The starting design was an 87-residue helical minibinder that laid its first and fourth helices against a ferredoxin from Gammaproteobacteria.

Target sequence: MSYQVRILPAKLTFEVAEGESILAAALRQGIDFPHRCRQGVCTSCVCKLRSGSVSYADPSPLTETDRQQQFVYCCLATADSDLELHHPFIRG

Starting design: SLQIHIDDAEFRIRLGEEVLGEDREFRRIARLFRRNPRLVREVVIRLIRLLPRKIEENKNSKDEEKKDMIQFLFEMFPKQLEMIRRQ

Predicted starting complex, target first:
């Protein structure tokens, strides 16, 4: 089963498989998606979640600030639905 | 490690140059970082202080893409500082 990910405002789209991280899906499909550490200890893969839901393996990397700002660590997050993410610097 | 944060800041500053590359204050901070990358924490703090002024300067601009980019940077640098402090 897969979900669609859309990056706004560019409207770049790609598919993510269940259990696959958002970053891994983007890279597999040739999308230049920003990343560095892939471990949740830097900000390079962070986007804002506009709609949908994601999950993380325990322990979750999220802080209360992350919840308030709707940040998603795309290197660690898996999709539970179709997603809309916001990142004005990702253009495809 | 410190190198992870230096690399993360280099990336964020390159994004900042896309939208604030002609801003003298931003360029001065970017130059400080490039000459002294181990000062990444201080550089990020300076960027956190700069960006609210740039948001205010652009609040009446019709360039919605630029406003979105500046706002996104403003949200990311405090997160980056949080990550630096946890490491």
């Amino acid at each position: 089963m897969s979900y669609q990910v859309r990056i706004l405002p560019a409207k770049l789209t790609f598919e993510v498989a269940e259990g696959e991280s958002i970053l891994a899906a983007a890279l597999r499909q040739g999308i230049d998606f920003p990343h560095r550490c892939r471990q949740g200890v830097c900000t390079s893969c962070v986007c804002k979640l506009r709609s949908g839901s994601v999950s993380y393996a325990d322990p979750s990397p999220l802080t209360e600030t992350d919840r308030q700002q709707q940040f998603v660590y795309c290197c660690l997050a898996t999709a539970d639905s179709d997603l809309e993410l916001h990142h004005p610097f990702i253009r495809g | 490690s410190l190198q992870i944060h230096i690399d993360d800041a280099e990336f964020r500053i390159r994004l900042g140059e896309e939208v604030l590359g002609e801003d003298r204050e931003f360029r001065r901070i970017a130059r400080l970082f490039r000459r002294n990358p181990r000062l990444v924490r201080e550089v990020v703090i300076r960027l956190i202080r700069l960006l609210p002024r740039k948001i205010e300067e652009n609040k009446n601009s019709k360039d919605e893409e630029k406003k979105d980019m500046i706002q996104f940077l403003f949200e990311m640098f405090p997160k980056q500082l949080e990550m630096i402090r946890r490491q």

Helix 1 ran along the target's loop residues from P34 to S44 and reached F89 and R91. Helix 4 stretched from the target's H86 to F89 segment, across strand residues V46, K48, F71 and Y73, to V41 and C42. All structures and outcomes here were predicted by computation, and none was measured in a laboratory.

The first trial combined D8->L, E82->H and M83->N. The binder's D8 had hydrogen-bonded to the target's T43 and S44, E82 lay near the like-charged D66, and M83 rested on V41, C42 and Y73. Together the mutations made the modelled binder far less sticky. L8 and N83 only grazed the target, and H82 found no stable partner. Both polar and nonpolar contacts had gone, so no single mutation could be blamed.

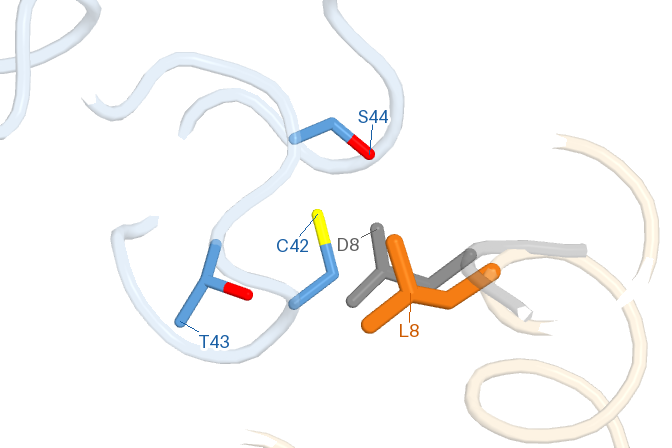
D8->L beside target C42, T43 and S44, with the old side chain gray, the new one orange and target residues blue. Dashes in these pictures mark polar contacts in a single prediction; the text goes by what most predictions agree on, which may be fewer bonds.

The second trial, F72->L, replaced a ring that lay against the target's H87, P88 and F89. Binding was predicted to be much weaker. The binder could no longer be placed with confidence, which suggested that leucine, though hydrophobic, could not stand in for the broad aromatic surface.

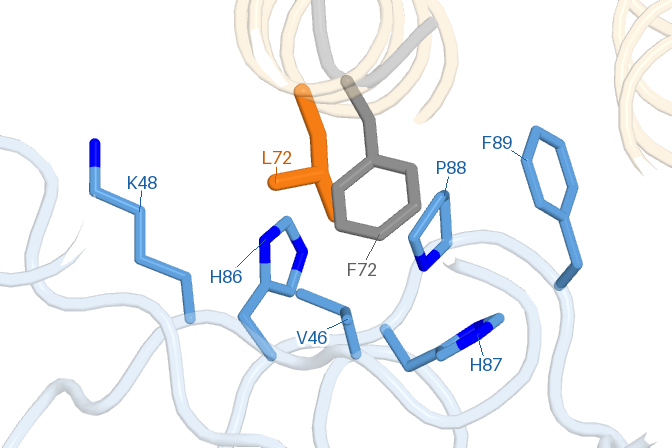
F72->L with target H87, P88 and F89.

Next came D8->L alone, at the aspartate that touched the target's C42 and bonded to both backbone and side chains of T43 and S44. The modelled variant looked like a worse binder than the working design, still the starting sequence. Leucine kept only a contact with S44, and the lost hydrogen bonds were the likely cost. The steeper fall in the first trial implied that E82->H, M83->N or both had added harm.

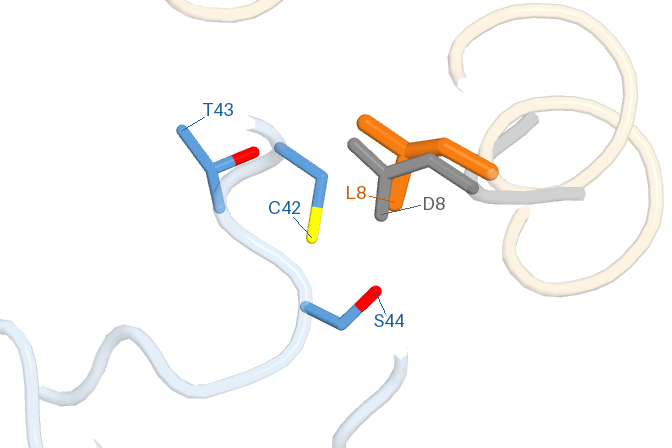
D8->L with target C42, T43 and S44.

L15->V shortened a side chain that leaned on the target's F89. The binder appeared to hold about as tightly in the prediction. Valine still reached F89, apparently well enough, although the binder's E18 slipped off that ring.

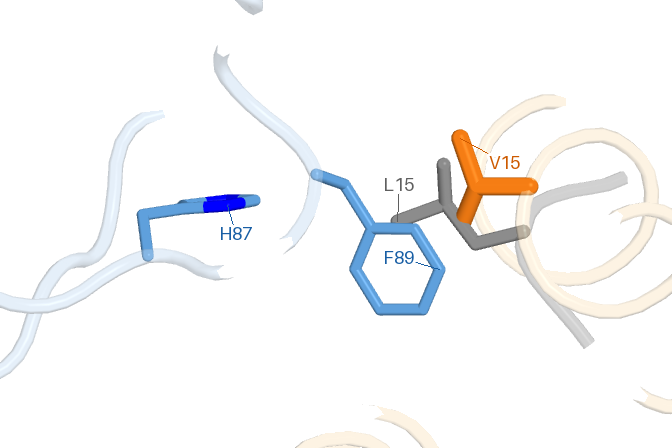
L15->V with target H87 and F89.

E65->Q neutralized a glutamate that formed a salt bridge with the target's R91. Computed binding stayed put. Glutamine merely brushed R91, so this bridge seemed to contribute little.

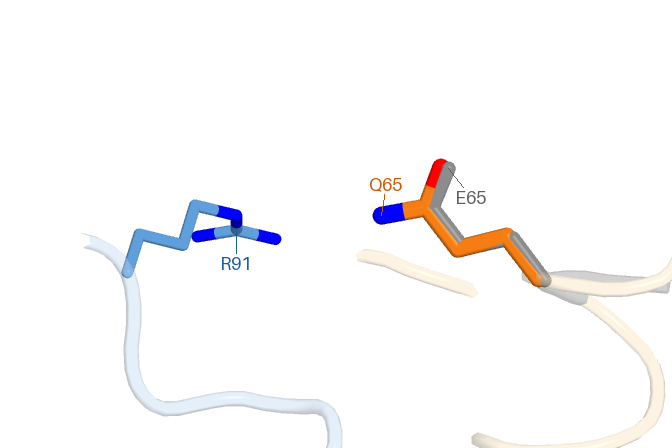
E65->Q with target R91.

D7->E lengthened an acid lying against the target's R36. The mutation left the modelled binder no more or less sticky. Glutamate kept the contact and added a salt bridge, whose benefit may have been offset by the cost of ordering and desolvating flexible charged groups.

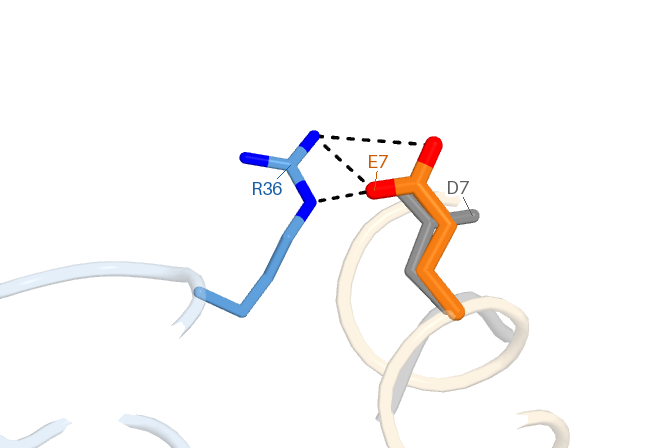
D7->E with target R36.

F72->Y added a hydroxyl to the ring nestled against the target's H87, P88 and F89. The prediction was for weaker binding. Tyrosine retained those neighbors and hydrogen-bonded to H87 and the backbone of V46, so the contacts did not explain the loss. Burying a polar group may have cost more than the bonds repaid.

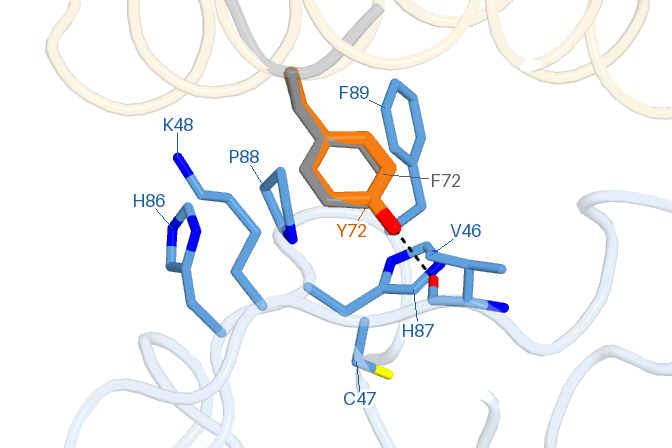
F72->Y with target V46, H87, P88 and F89.

D68->L replaced an aspartate that hydrogen-bonded to the target's H86 and touched P88. This variant looked a poorer binder in the model. Leucine lost both contacts and met the target's P9 instead, evidently an inadequate exchange for the polar link.

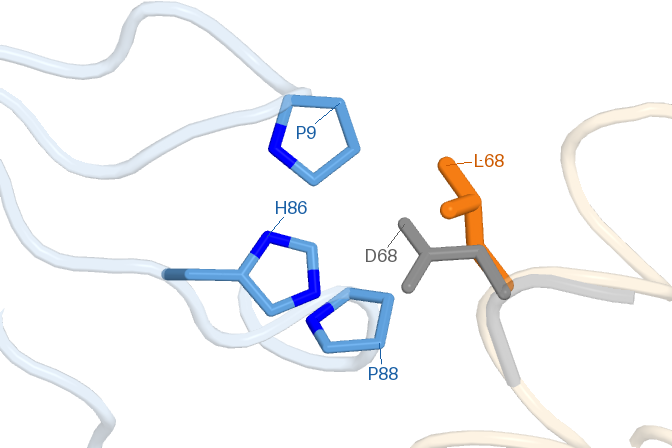
D68->L with target P9, H86 and P88.

In the ninth trial, E18->Y changed a glutamate that lay on the target's F89 and paired with R91. The binder was predicted to grip less tightly. Tyrosine made only glancing contact with either residue, perhaps because its rigid ring could not follow the path of the flexible chain.

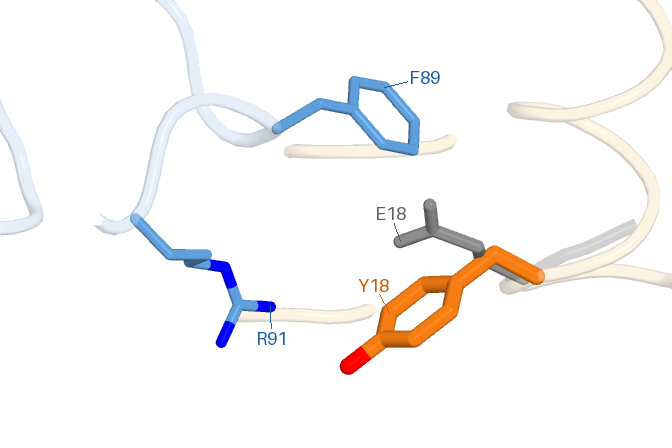
E18->Y with target F89 and R91.

E18->Q altered the same partner of the target's F89 and R91, keeping its shape while removing its charge. Predicted binding held level. Glutamine gave up the salt bridge but stayed on F89. Set beside tyrosine, this suggested that fit mattered more here than charge.

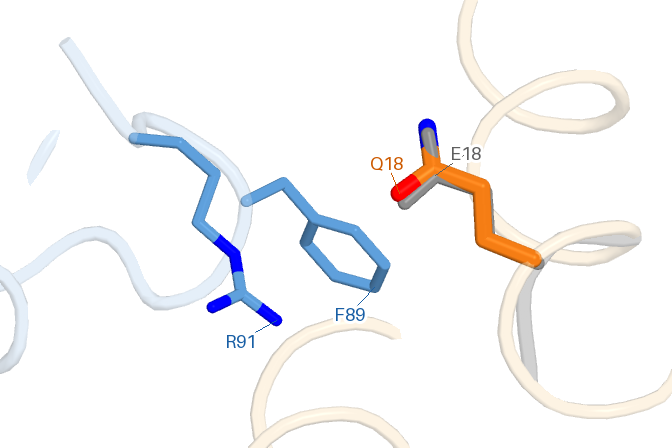
E18->Q with target F89 and R91.

D8->P returned to the aspartate bonded to the target's T43 and S44. It rendered the computed binder less sticky. Proline touched only C42, and new hydrogen bonds elsewhere, from the binder's I6 backbone to R36 and its Q80 to T43, did not compensate. Like leucine, proline could not supply the aspartate's bonds, and it may also have strained the helix.

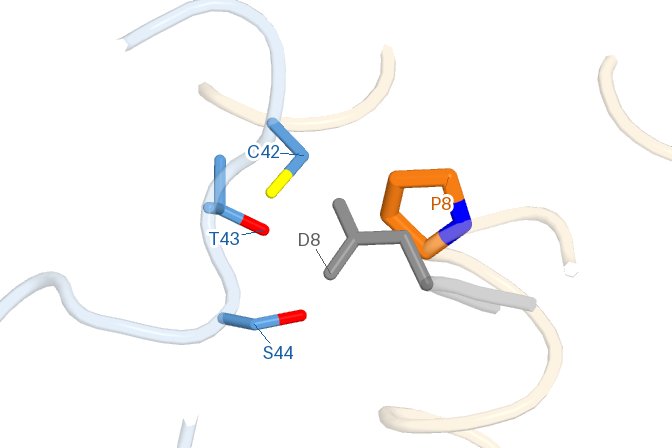
D8->P with target C42, T43 and S44.

Q80->P replaced a helix 4 glutamine that rested on the target's T43. Binding was expected to weaken. Proline made no lasting contact, while the binder's D8 lost its bond to the S44 backbone and its K79 stopped packing on Y73. These wider effects were consistent with a distorted helix.

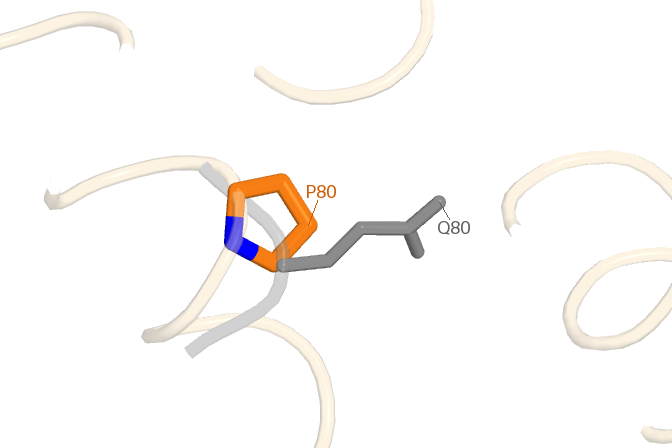
Q80->P, with the old binder laid onto the new pose and no target residue near enough to draw.

The next trial joined D7->Q, F72->L and M83->L. The original residues had touched, respectively, the target's R36, its H87 to F89 stretch, and its V41, C42 and Y73. In the prediction, this looked a far worse binder than the working design, and no reliable pose emerged. F72->L had done as much alone, so little could be learned about its companions.

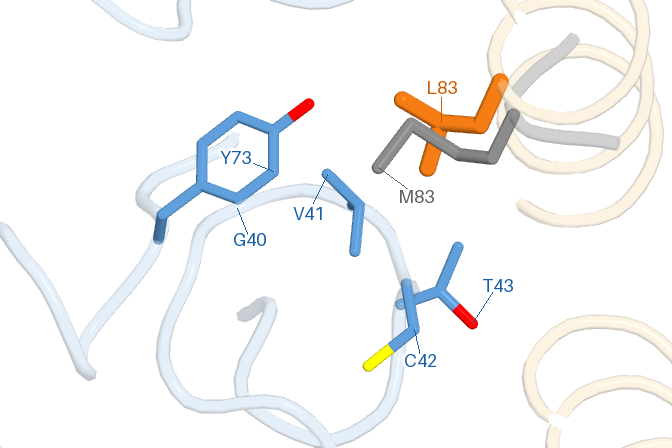
M83->L with target V41, C42, T43 and Y73.

R12->H exchanged an arginine that lay against the target's T43 and hydrogen-bonded to its side chain and backbone. The binder appeared to bind more tightly in the model, and this variant became the working design. Histidine kept the packing without the hydrogen bonds, and the binder's E75 and Q80 also shed contacts, so the contacts offered no explanation. Possibly a compact, largely neutral ring was easier to accommodate than a long cation.

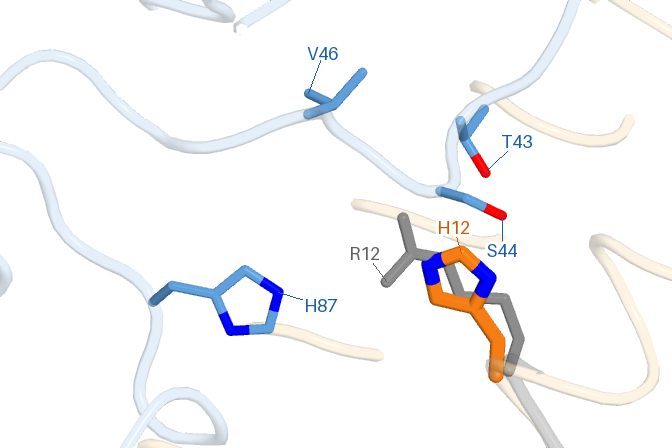
R12->H with target T43, S44, V46 and H87.

I4->A, D7->A and E65->A were then made together. In the working design, I4 touched the target's V41, D7 now formed a salt bridge with R36, and E65 paired with R91. Predicted binding went down. A4 left V41 and just skimmed R36, A7 touched R36 without a bridge, and A65 had no steady partner. The earlier tolerance of E65->Q pointed toward the helix 1 changes, though none was isolated.

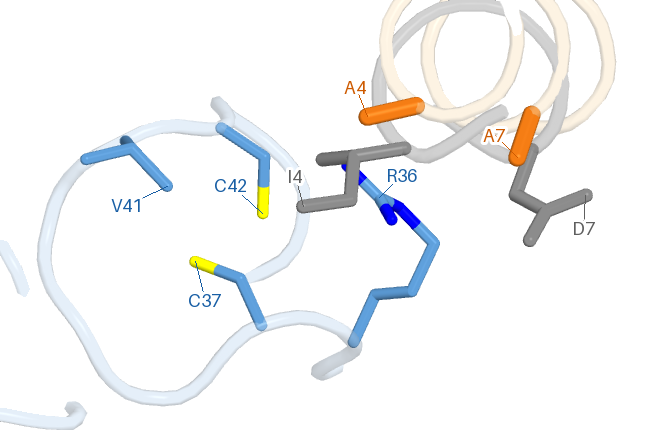
I4->A and D7->A with target R36, C37, V41 and C42.

Another trial combined D68->S, F72->N and E75->W. D68 had bonded to the target's H86, F72 had lain against H87, P88 and F89, and E75 had paired with K48. The modelled binder became far less sticky and had no trustworthy pose. Losing the aromatic ring was a plausible cause, given F72->L, but the other mutations could have contributed.

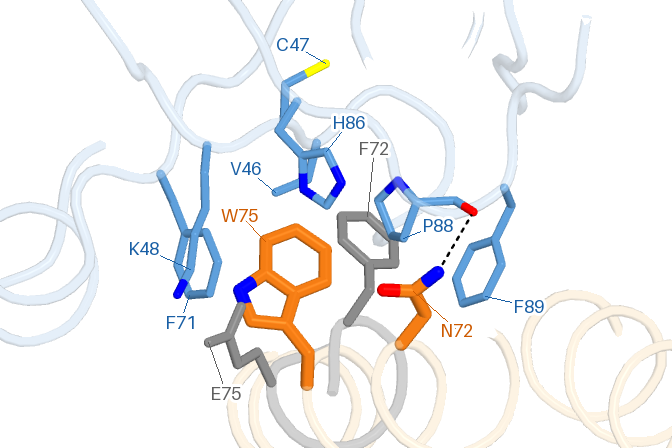
F72->N and E75->W with target K48, F71, P88 and F89.

L15->E, P52->A and P78->Q followed. L15 had leaned on the target's F89, while the prolines, in helices 3 and 4, had no regular contact with the target. Binding was predicted to tighten, and all three mutations entered the working design. E15 still lay on F89, A52 stayed clear of the target, and Q78 grazed Q69. Elsewhere, the binder's H12 gained a hydrogen bond to T43, its D68 packed against H86 and its E75 against K48. Removing prolines may have steadied the helices, but the credit could not be divided.

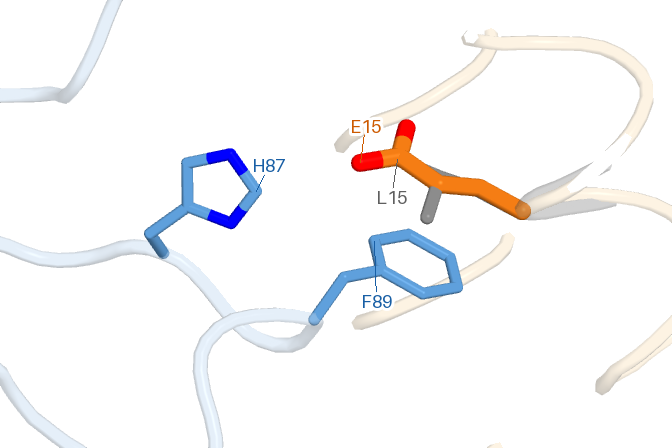
L15->E with target H87 and F89.

F11->L, E15->D and E82->K were also tried together. F11 had covered the target's P34 and S44, E15 touched F89, and E82 hydrogen-bonded to T65 near the like-charged D66. The modelled variant looked neither better nor worse than the working design and was not kept. L11 held only P34, D15 stayed on F89, and K82 scarcely reached T65. Relief of charge repulsion might have balanced the lost contacts, or each change may have mattered little.

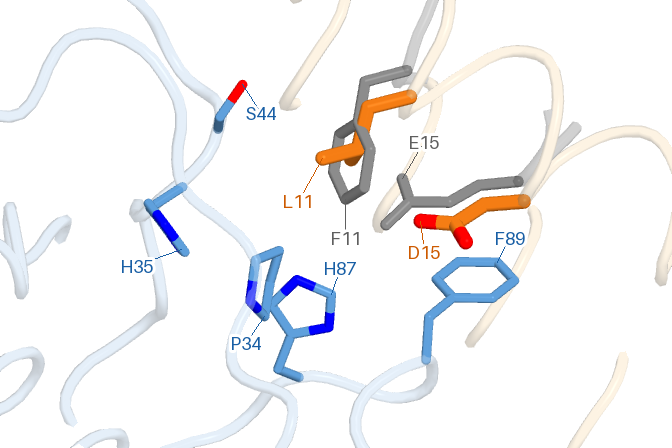
F11->L and E15->D with target P34, S44 and F89.

The best design overall therefore carried R12->H, L15->E, P52->A and P78->Q. It was predicted to bind far better than the starting design, with a confidently modelled interface.

Final design: SLQIHIDDAEFHIREGEEVLGEDREFRRIARLFRRNPRLVREVVIRLIRLLARKIEENKNSKDEEKKDMIQFLFEMFQKQLEMIRRQ

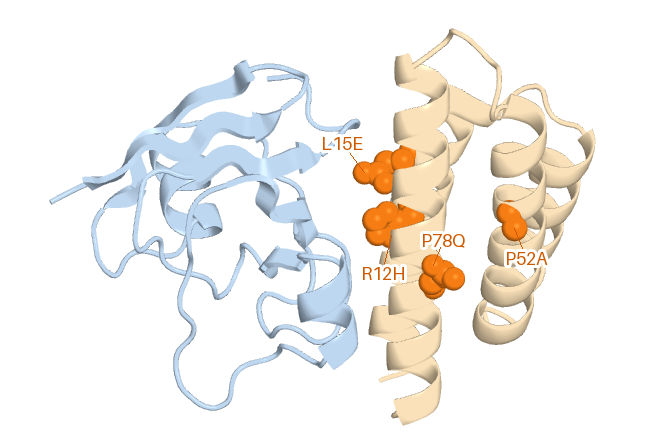
The final complex, with the target pale blue, the binder pale orange and side chains that differ from the start as orange spheres.

For this target, the predictions favored phenylalanine at binder position 72 against the target's H87, P88 and F89, aspartate at 8 bonding to T43 and S44, and aspartate at 68 bonding to H86. Histidine was preferred to arginine at 12. Position 18 suited a flexible glutamate or glutamine along F89, whereas position 15 accepted varied side chains, and neither salt bridge to R91 was individually needed. The best design also retained hydrophobic contacts from its I4, M69, L73, M76 and M83, and charge pairs from its E75 and K79 to the target's K48 and D66, although none of these was tested alone. The predictions argued against shrinking or hydroxylating the ring at 72, making 8 or 68 nonpolar, placing tyrosine at 18, and introducing proline into either binding helix.